# Interface edits in an antibody Fv directed at PTS system transporter subunit IIB

The target, PTS system transporter subunit IIB, has the sequence: MNKKIVAVCESERSLNSLKMAANDLGFDLVYEIQENDNIKNELSIYDIEDASIVLFVTSDSIESIEKIDRFIDREFYEVDPKYIIEDAKSIVSEILIDLN

The starting antibody Fv has the sequence: VH: EVQLLESGGGLVQPGGSLRLSCAASGFSFDGLTMSWVRQAPGKGLEWVSSISGIDGSAYYADSVKGRFTISRDNSKNTLYLQMNSLRAEDTAVYYCARFVHFIRSKKVYDHVWGQGTTVTVSS VL: QAVLTQPASLSASPGASASLTCTLRSGINVGDETIYWYQQKPGSPPQYLLRYKSDSRKQQGSGVPSRFSGSKDASANAGILLISGLQSEDEADYYCMIAGVTYAVFGGGTKLTVL

In silico complex, binder last:
């Protein structure tokens, strides 16, 4: 069974980098995009609870994330979109190793 | 305890070669990006090379491109730097390092440096 | 043009504060970068102190005293390492760094003397 990552991204660009990494590394990705206080493709509580990893690909504090209370019981990782855009595979691989 | 330990430094003539090693203990670096950073006597830190833990893609500073090759042996938990066509300006202490670009909600990750190995390129 | 510029030296008295600057070259906006800071004492490898992007995106290194802190001066395009309550053991070289996944760039370092 593949690891499932749920991601909150700030842009299509960082999301597309994660999608490419999911294809290359073989993990399942469920995602939403938050731009200007709007949520696109909003994650369900079921998606969040089922995930192995919660990943915030954000430039700023998770306190600014819309509907952050969905994640109140989840341990999470934060990474600047700059690094994900540069090399999502390397970052996700390091997080997957850290999880174990 | 997480540790990095460099070896393989020494005295070498210009144009010569050396191979540096960096052994990791207390953690597995399989899948992690690892880096070499050098420091010439009395000078600052200079990034030399990094290697991806996922696909082995290697990256180099312009000053060493074509002369240095970074590699890894994950089964030995060891990072290597093959240095060819050495020049006097390559004289430095060479450190291996692990840099971390993510934050985890309940854990602090230090960047880890080895103790260094000294390379002297002199006639 | 150096990517990161640090003053070569700085002196301050015990108990005072030191403000170490790390200026990014034109074309790189300090607001977009995480600034990593390292301390190096003579004969020793560098030691990780902290990283700072913003007050909401930062991390202190393990065991690093809270008197070390990061900030930025946007008008000067600079990262800042603030060391308050200076102690004699704070005498060291200090390096800033910016990094991507596939590269790193260090400043030239600042030698801090505590008189």
């Amino acid at each position: 069974m593949n690891k499932k990552i749920v991601a909150v991204c700030e842009s299509e660009r960082s999301l597309n980098s994660l999608k490419m990494a999911a294809n290359d590394l073989g993990f399942d990705l469920v995602y939403e995009i938050q731009e200007n206080d709007n949520i696109k493709n909003e994650l369900s509580i079921y998606d969040i609870e089922d995930a192995s990893i919660v990943l915030f690909v954000t430039s700023d504090s998770i306190e600014s994330i819309e509907k952050i209370d969905r994640f109140i019981d989840r341990e999470f990782y934060e990474v600047d979109p700059k690094y994900i855009i540069e090399d999502a595979k390397s970052i996700v691989s390091e997080i997957l190793i850290d999880l174990n | 305890e997480v540790q990095l330990l460099e070896s393989g430094g020494g005295l070498v003539q210009p144009g010569g070669s050396l191979r540096l090693s960096c052994a990791a203990s207390g953690f597995s670096f399989d899948g992690l990006t690892m880096s070499w950073v050098r420091q010439a006597p009395g000078k600052g830190l200079e990034w030399v090379s990094s290697i991806s833990g996922i696909d082995g893609s290697a990256y180099y500073a312009d000053s060493v491109k074509g002369r240095f090759t970074i590699s890894r042996d994950n089964s030995k938990n060891t990072l290597y730097l093959q240095m060819n066509s050495l020049r006097a300006e390559d004289t430095a202490v060479y450190y291996c390092a692990r840099f971390v670009h993510f934050i985890r909600s309940k854990k602090v990750y230090d960047h880890v440096w080895g103790q260094g190995t000294t390379v002297t390129v002199s006639s | 043009q150096a990517v990161l510029t640090q003053p070569a030296s700085l002196s301050a008295s015990p108990g005072a504060s030191a403000s170490l600057t790390c200026t990014l070259r034109s074309g790189i906006n300090v607001g977009d970068e995480t600034i990593y800071w390292y301390q190096q004492k003579p004969g020793s490898p560098p030691q990780y102190l902290l990283r700072y992007k913003s007050d909401s995106r930062k991390q202190q290194g393990s065991g690093v005293p809270s008197r070390f802190s990061g900030s930025k001066d946007a008008s000067a395009n600079a990262g800042i390492l603030l060391i308050s309550g200076l102690q004699s053991e704070d005498e060291a070289d200090y390096y800033c760094m910016i990094a991507g996944v596939t590269y790193a760039v260090f400043g030239g370092g600042t030698k801090l003397t505590v008189l």

Everything said here about structure and binding comes from computational prediction, not measurement. Numbering is sequential along each chain. Binder residues are labelled HC (heavy chain) or LC (light chain), and unlabelled residues belong to the target.

The site is largely acidic, comprising a strand from Tyr77 to Val79, neighbouring loops, and a mostly helical stretch from Lys82 to Leu99. In the starting design, HC Ile103 and HC Ser105 of CDR-H3 pair with the backbone of Glu78 and Phe76, while HC His101 and HC Phe102 lie against the helical surface. The light chain reaches from the loop around Asp60 to Tyr83 and Glu86.

## HC Arg104 to Lys and LC Lys53 to Arg

Compared with the starting design, this mutant is predicted to bind about equally well, and it is set aside. HC Lys104 keeps the salt bridge to Glu75 but loses arginine's bridge to Asp98 and hydrogen bond to Tyr77, while HC Lys107 takes up Asp98. LC Arg53 still pairs with Asp80. Conserving both charges probably preserves what matters on this acidic surface.

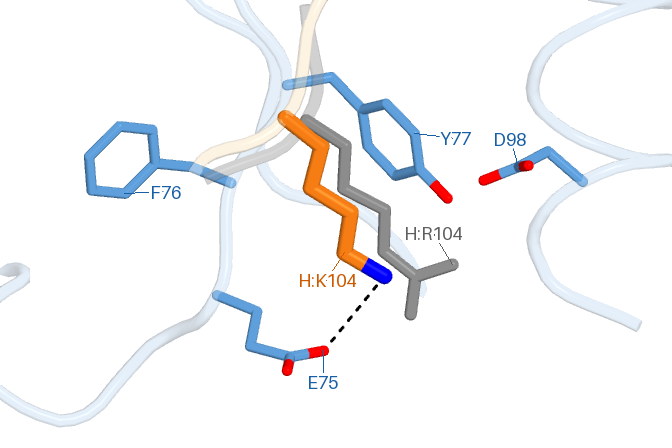
HC Arg104 (gray) to Lys (orange), with target Glu75, Tyr77 and Asp98 in blue. In every panel, a dashed line is a polar contact in that particular model; the text follows the consensus of the predictions, so the two can differ.

## HC His101 to Arg and HC Phe102 to Pro

Predicted engagement of the target falls sharply in this mutant. In the running best, HC His101 rests against Tyr83 and Ile91, and HC Phe102 against Tyr77, Glu94, Ile95 and Asp98. The mutant cannot be placed reliably, so its contacts are unknown. Arginine may suit the hydrophobic patch poorly, and proline removes an aromatic ring and could distort the adjacent backbone pairing.

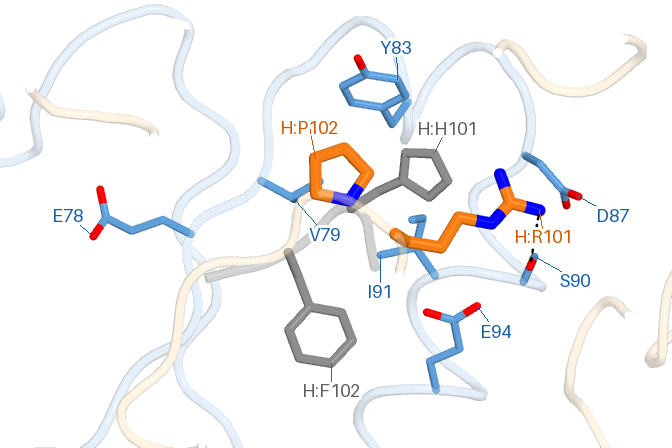
HC His101 to Arg and HC Phe102 to Pro, with target Glu78, Tyr83, Ile91 and Glu94.

## LC Val101 to Lys and LC Tyr103 to Asn

With these edits, the modelled complex seems more loosely bound. LC Val101 nestles among Tyr83, Glu86, Asp87 and Ile91, whereas lysine only grazes Glu86. LC Asn103 loses tyrosine's marginal contact with Lys82 and Glu86. Lost valine packing is the likelier cause, with a complementary charge apparently no substitute, although the edits are not separated.

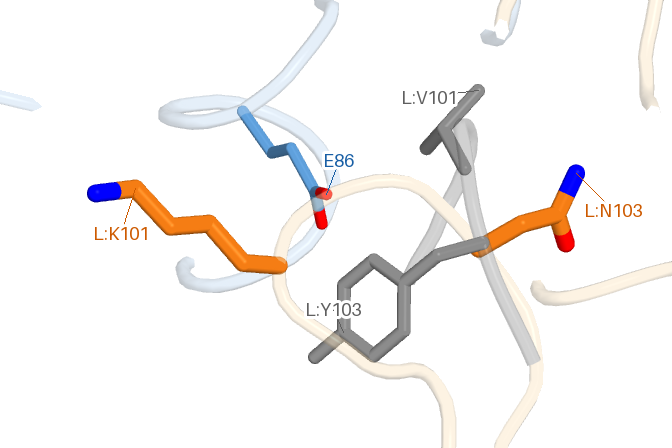
LC Val101 to Lys and LC Tyr103 to Asn near target Glu86, with the old binder superimposed on the new pose.

## HC Phe29 to Ile and HC Lys106 to Thr

Given these edits, affinity is expected to increase, and the mutant becomes the running best. HC Lys106 has no stable partner on the target, but threonine sits against Glu75 and hydrogen bonds to it. This short polar side chain plausibly secures the end of the paired segment. Neither residue at HC position 29 makes lasting contact, though an indirect contribution is possible.

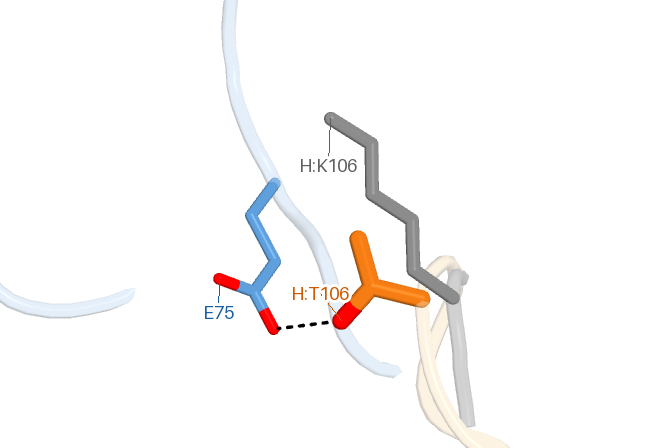
HC Lys106 to Thr, with target Glu75.

## LC Arg57 to Lys

Assessed against the running best, this mutant is predicted to be roughly equivalent and is not kept. Lysine retains the salt bridge to Glu78 and the hydrogen bond to the Thr58 backbone, but gives up bonds to the Thr58 side chain and Asp60 backbone. Arginine's wider network therefore seems to add little.

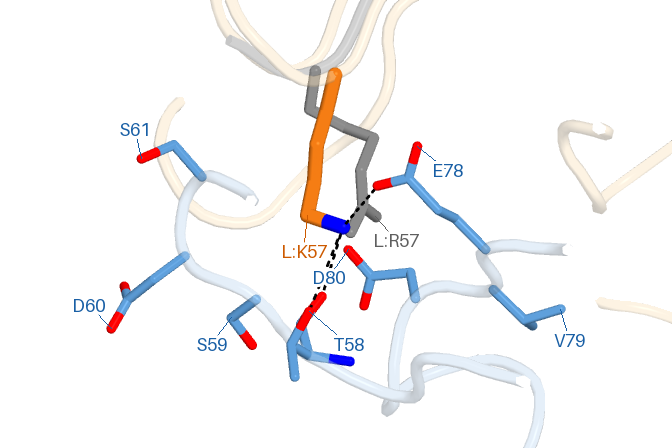
LC Arg57 to Lys, with target Thr58, Ser59, Asp60 and Glu78.

## HC Gly31 to Thr and HC Arg104 to Lys

Computed engagement persists essentially unchanged, and the running best stands. HC Thr31, like glycine, only brushes Ser93, Glu94 and Ile97. HC Lys104 here reproduces arginine's salt bridges to Glu75 and Asp98 and its hydrogen bond to Tyr77, again suggesting that either long cation serves.

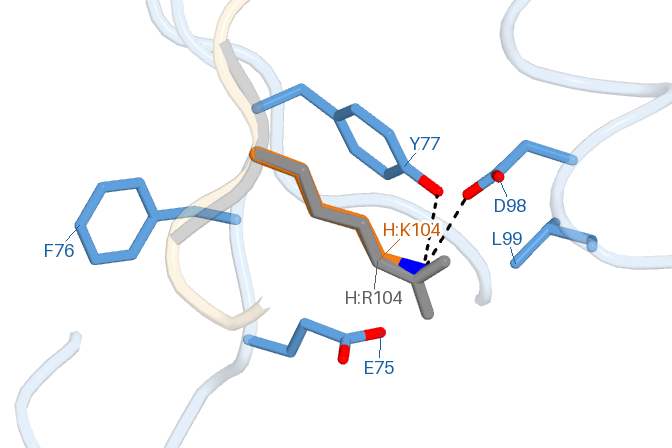
HC Arg104 to Lys, with target Glu75, Tyr77 and Asp98.

## HC Leu32 to Asn and LC Gly100 to Leu

With this pair, the predicted complex seems about as tightly bound, and neither edit is retained. HC Asn32 loses most of leucine's packing against Glu94, while LC Leu100 packs against Lys82, Tyr83 and Glu86, where glycine makes scant contact. A loss and a gain may cancel, or both may be small.

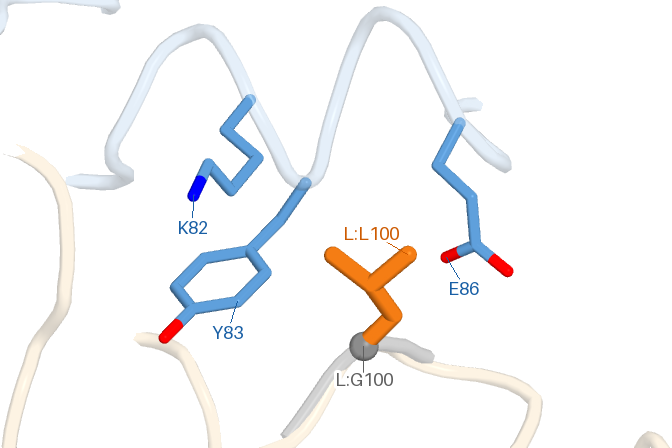
LC Gly100 to Leu, with target Lys82, Tyr83 and Glu86.

## HC Thr33 to Pro and HC Phe99 to Leu

After these edits, affinity is predicted to decrease. The backbone of HC Thr33 hydrogen bonds to Glu94; proline, lacking an amide hydrogen, merely rests against it. HC position 99 remains at the fringe of Glu94. The lost bond may matter, but so may proline's rigidity or altered packing beneath CDR-H3.

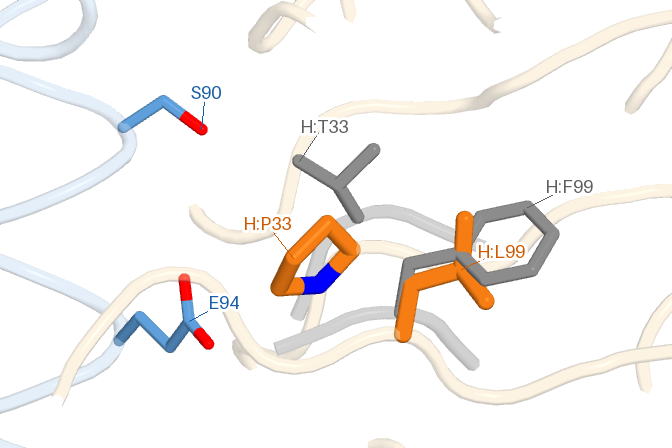
HC Thr33 to Pro and HC Phe99 to Leu, with target Ser90 and Glu94.

## HC Phe99 to Asp and HC Tyr109 to Asp

Set against the running best, this mutant is predicted to bind far worse. Beforehand, HC Phe99 lightly touches Glu94, and HC Tyr109 contacts and hydrogen bonds to Asp98. No dependable arrangement emerges for the mutant. Repulsion between the new carboxylates and these acidic residues is a reasonable inference, as is disruption of the loop's base.

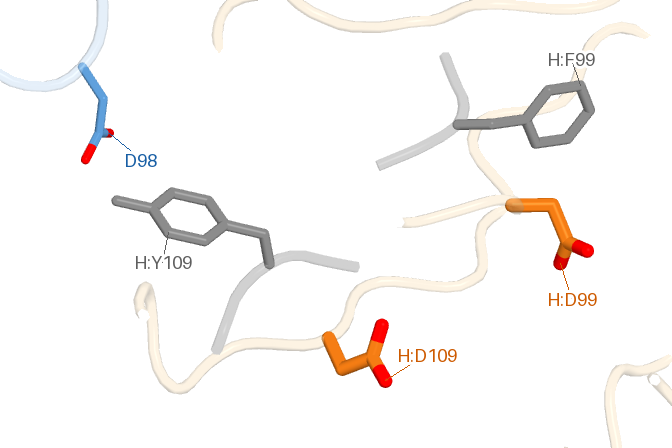
HC Phe99 to Asp and HC Tyr109 to Asp, with target Asp98.

## LC Arg57 to Tyr and LC Tyr103 to Thr

Predicted engagement intensifies, and both edits enter the running best. LC Tyr57 exchanges arginine's hydrogen bonds and Glu78 salt bridge for packing along Glu78, Val79 and Asp80. LC Thr103 loses tyrosine's faint contacts, and elsewhere HC Arg98 gains a salt bridge to Glu94. A flat ring may fit the strand better than a flexible cation, although the credit cannot be assigned to either edit alone.

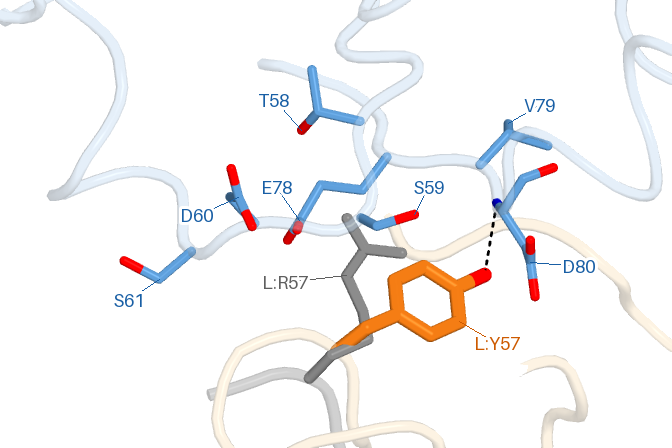
LC Arg57 to Tyr, with target Thr58, Asp60, Glu78, Val79 and Asp80.

## HC Ile54 to Val

With this edit, the modelled complex seems about as tightly bound, so isoleucine stays. Valine keeps the packing against Lys89 and Ser90 but loses that against Ser93, implying that the extra carbon is dispensable.

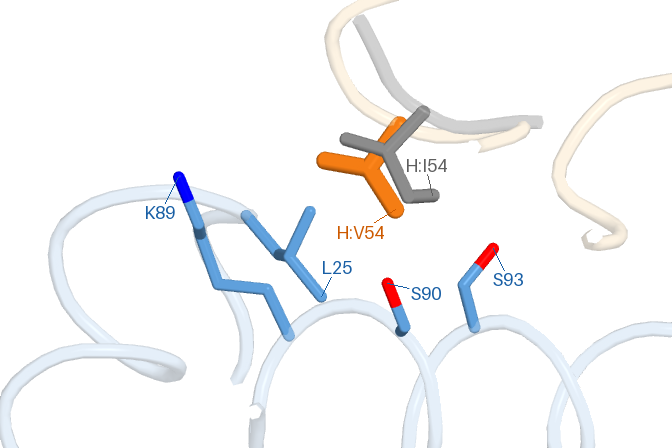
HC Ile54 to Val, with target Leu25, Lys89, Ser90 and Ser93.

## HC Thr33 to Lys and HC Arg104 to Trp

Under these edits, affinity is expected to decrease greatly. HC Trp104 still lies against Tyr77 but forfeits the hydrogen bond to it and the salt bridges to Glu75 and Asp98. HC Lys33 loses the backbone bond to Glu94, and HC Arg98 also releases that residue. Removing a cation from between acidic residues is probably costly, though the lysine may share the blame.

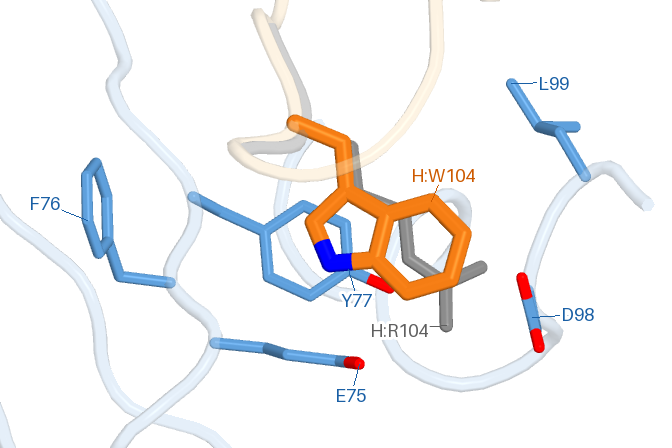
HC Arg104 to Trp, with target Glu75, Tyr77 and Asp98.

## HC Tyr109 to Val

Compared with the running best, this mutant is predicted to bind better and replaces it. Valine scarcely reaches Asp98, giving up tyrosine's hydrogen bond and packing, so the local contacts do not explain the gain. Elsewhere, HC Gly31 bonds to Ser93, HC Leu32 meets Ile97, and the backbone bond to Glu94 passes from HC Thr33 to HC His101. The smaller side chain may let the heavy chain loops settle more favourably.

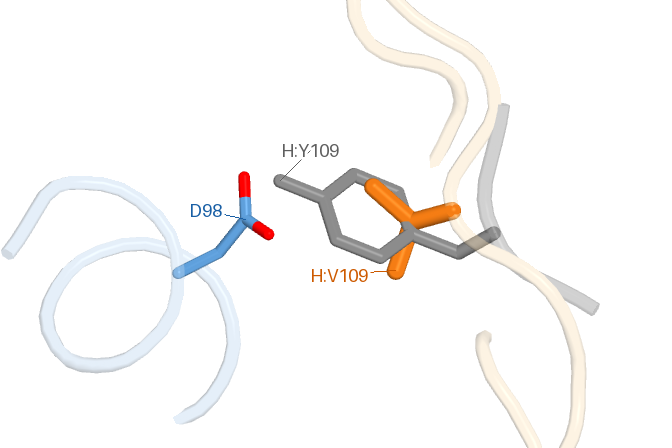
HC Tyr109 to Val, with target Asp98.

## HC Ser52 to Asp and LC Lys53 to Gly

Modelled engagement remains much the same, and the edits are not carried forward. HC Asp52 turns serine's slight contact with Ser90 into a hydrogen bond, but brings its charge near Asp87. LC Gly53 abandons the salt bridge to Asp80. Either that bridge contributes little, or the new bond offsets its loss.

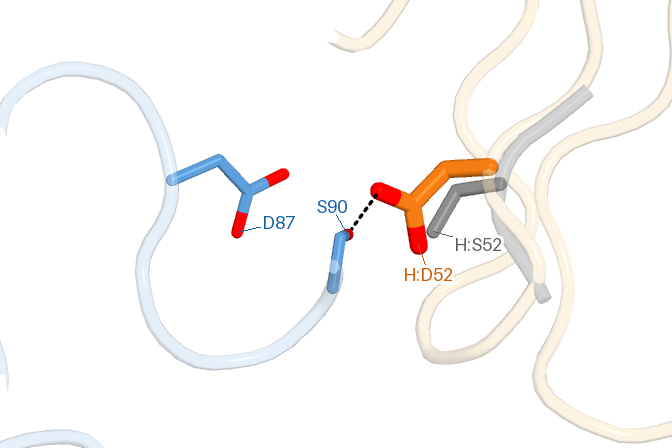
HC Ser52 to Asp, with target Asp87 and Ser90.

## HC His101 to Ile and HC Val109 to Tyr

With these edits, the predicted complex seems more loosely bound. HC Ile101 preserves the packing against Tyr83 and Ile91 but loses histidine's hydrogen bonds to Glu94. HC Tyr109 regains Asp98, while the HC Gly31 bond to Ser93 and HC Leu32 contact with Ile97 disappear. Because tyrosine reverses a favourable edit, it could explain the decline without any penalty from isoleucine.

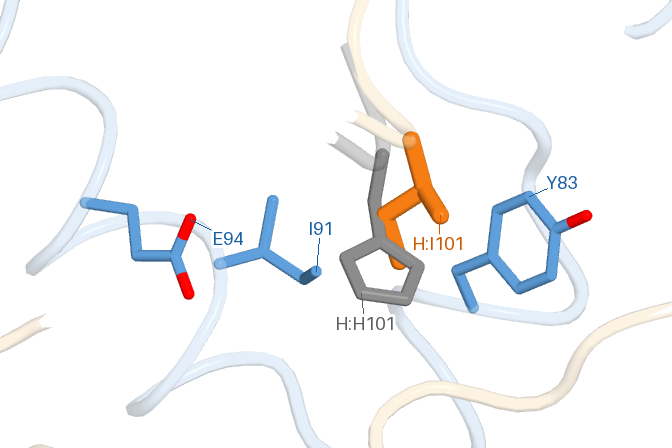
HC His101 to Ile, with target Tyr83, Ile91 and Glu94.

## The resulting design and the target's preferences

The best design overall carries HC Phe29 to Ile, HC Lys106 to Thr, HC Tyr109 to Val, LC Arg57 to Tyr and LC Tyr103 to Thr. It is predicted to bind far better than the start, with a confidently modelled interface.

Its sequence is: VH: EVQLLESGGGLVQPGGSLRLSCAASGFSIDGLTMSWVRQAPGKGLEWVSSISGIDGSAYYADSVKGRFTISRDNSKNTLYLQMNSLRAEDTAVYYCARFVHFIRSTKVVDHVWGQGTTVTVSS VL: QAVLTQPASLSASPGASASLTCTLRSGINVGDETIYWYQQKPGSPPQYLLRYKSDSYKQQGSGVPSRFSGSKDASANAGILLISGLQSEDEADYYCMIAGVTTAVFGGGTKLTVL

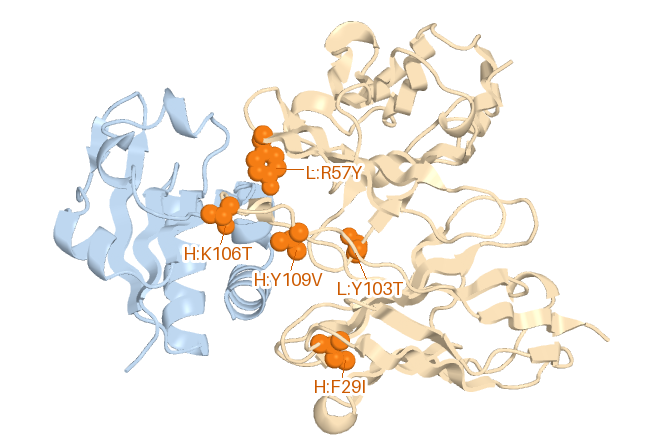
The final complex, with the target pale blue, the binder pale orange, and side chains that differ from the start as orange spheres.

The predictions favour an interface centred on CDR-H3, its backbone paired with Phe76 and Glu78. The preferred design places HC His101 against Tyr83, Ile91 and Glu94, an aromatic ring at HC position 102, and a long cation at HC position 104 between Glu75 and Asp98. It has a short hydrogen-bonding residue at HC position 106, and valine rather than tyrosine at HC position 109, the only gain traced to a single edit. On the light chain, packing appears most useful, from tyrosine at LC position 57 and compact, hydrophobic valine at LC position 101. HC positions 31, 52 and 54 and LC position 53 seem more tolerant.

The disfavoured changes all come from paired edits, so each warning is provisional. The predictions argue against acidic residues near Glu94 and Asp98, proline at HC positions 33 and 102, loss of the charge at HC position 104, and long cations in place of the side chains that cover Tyr83 and Ile91.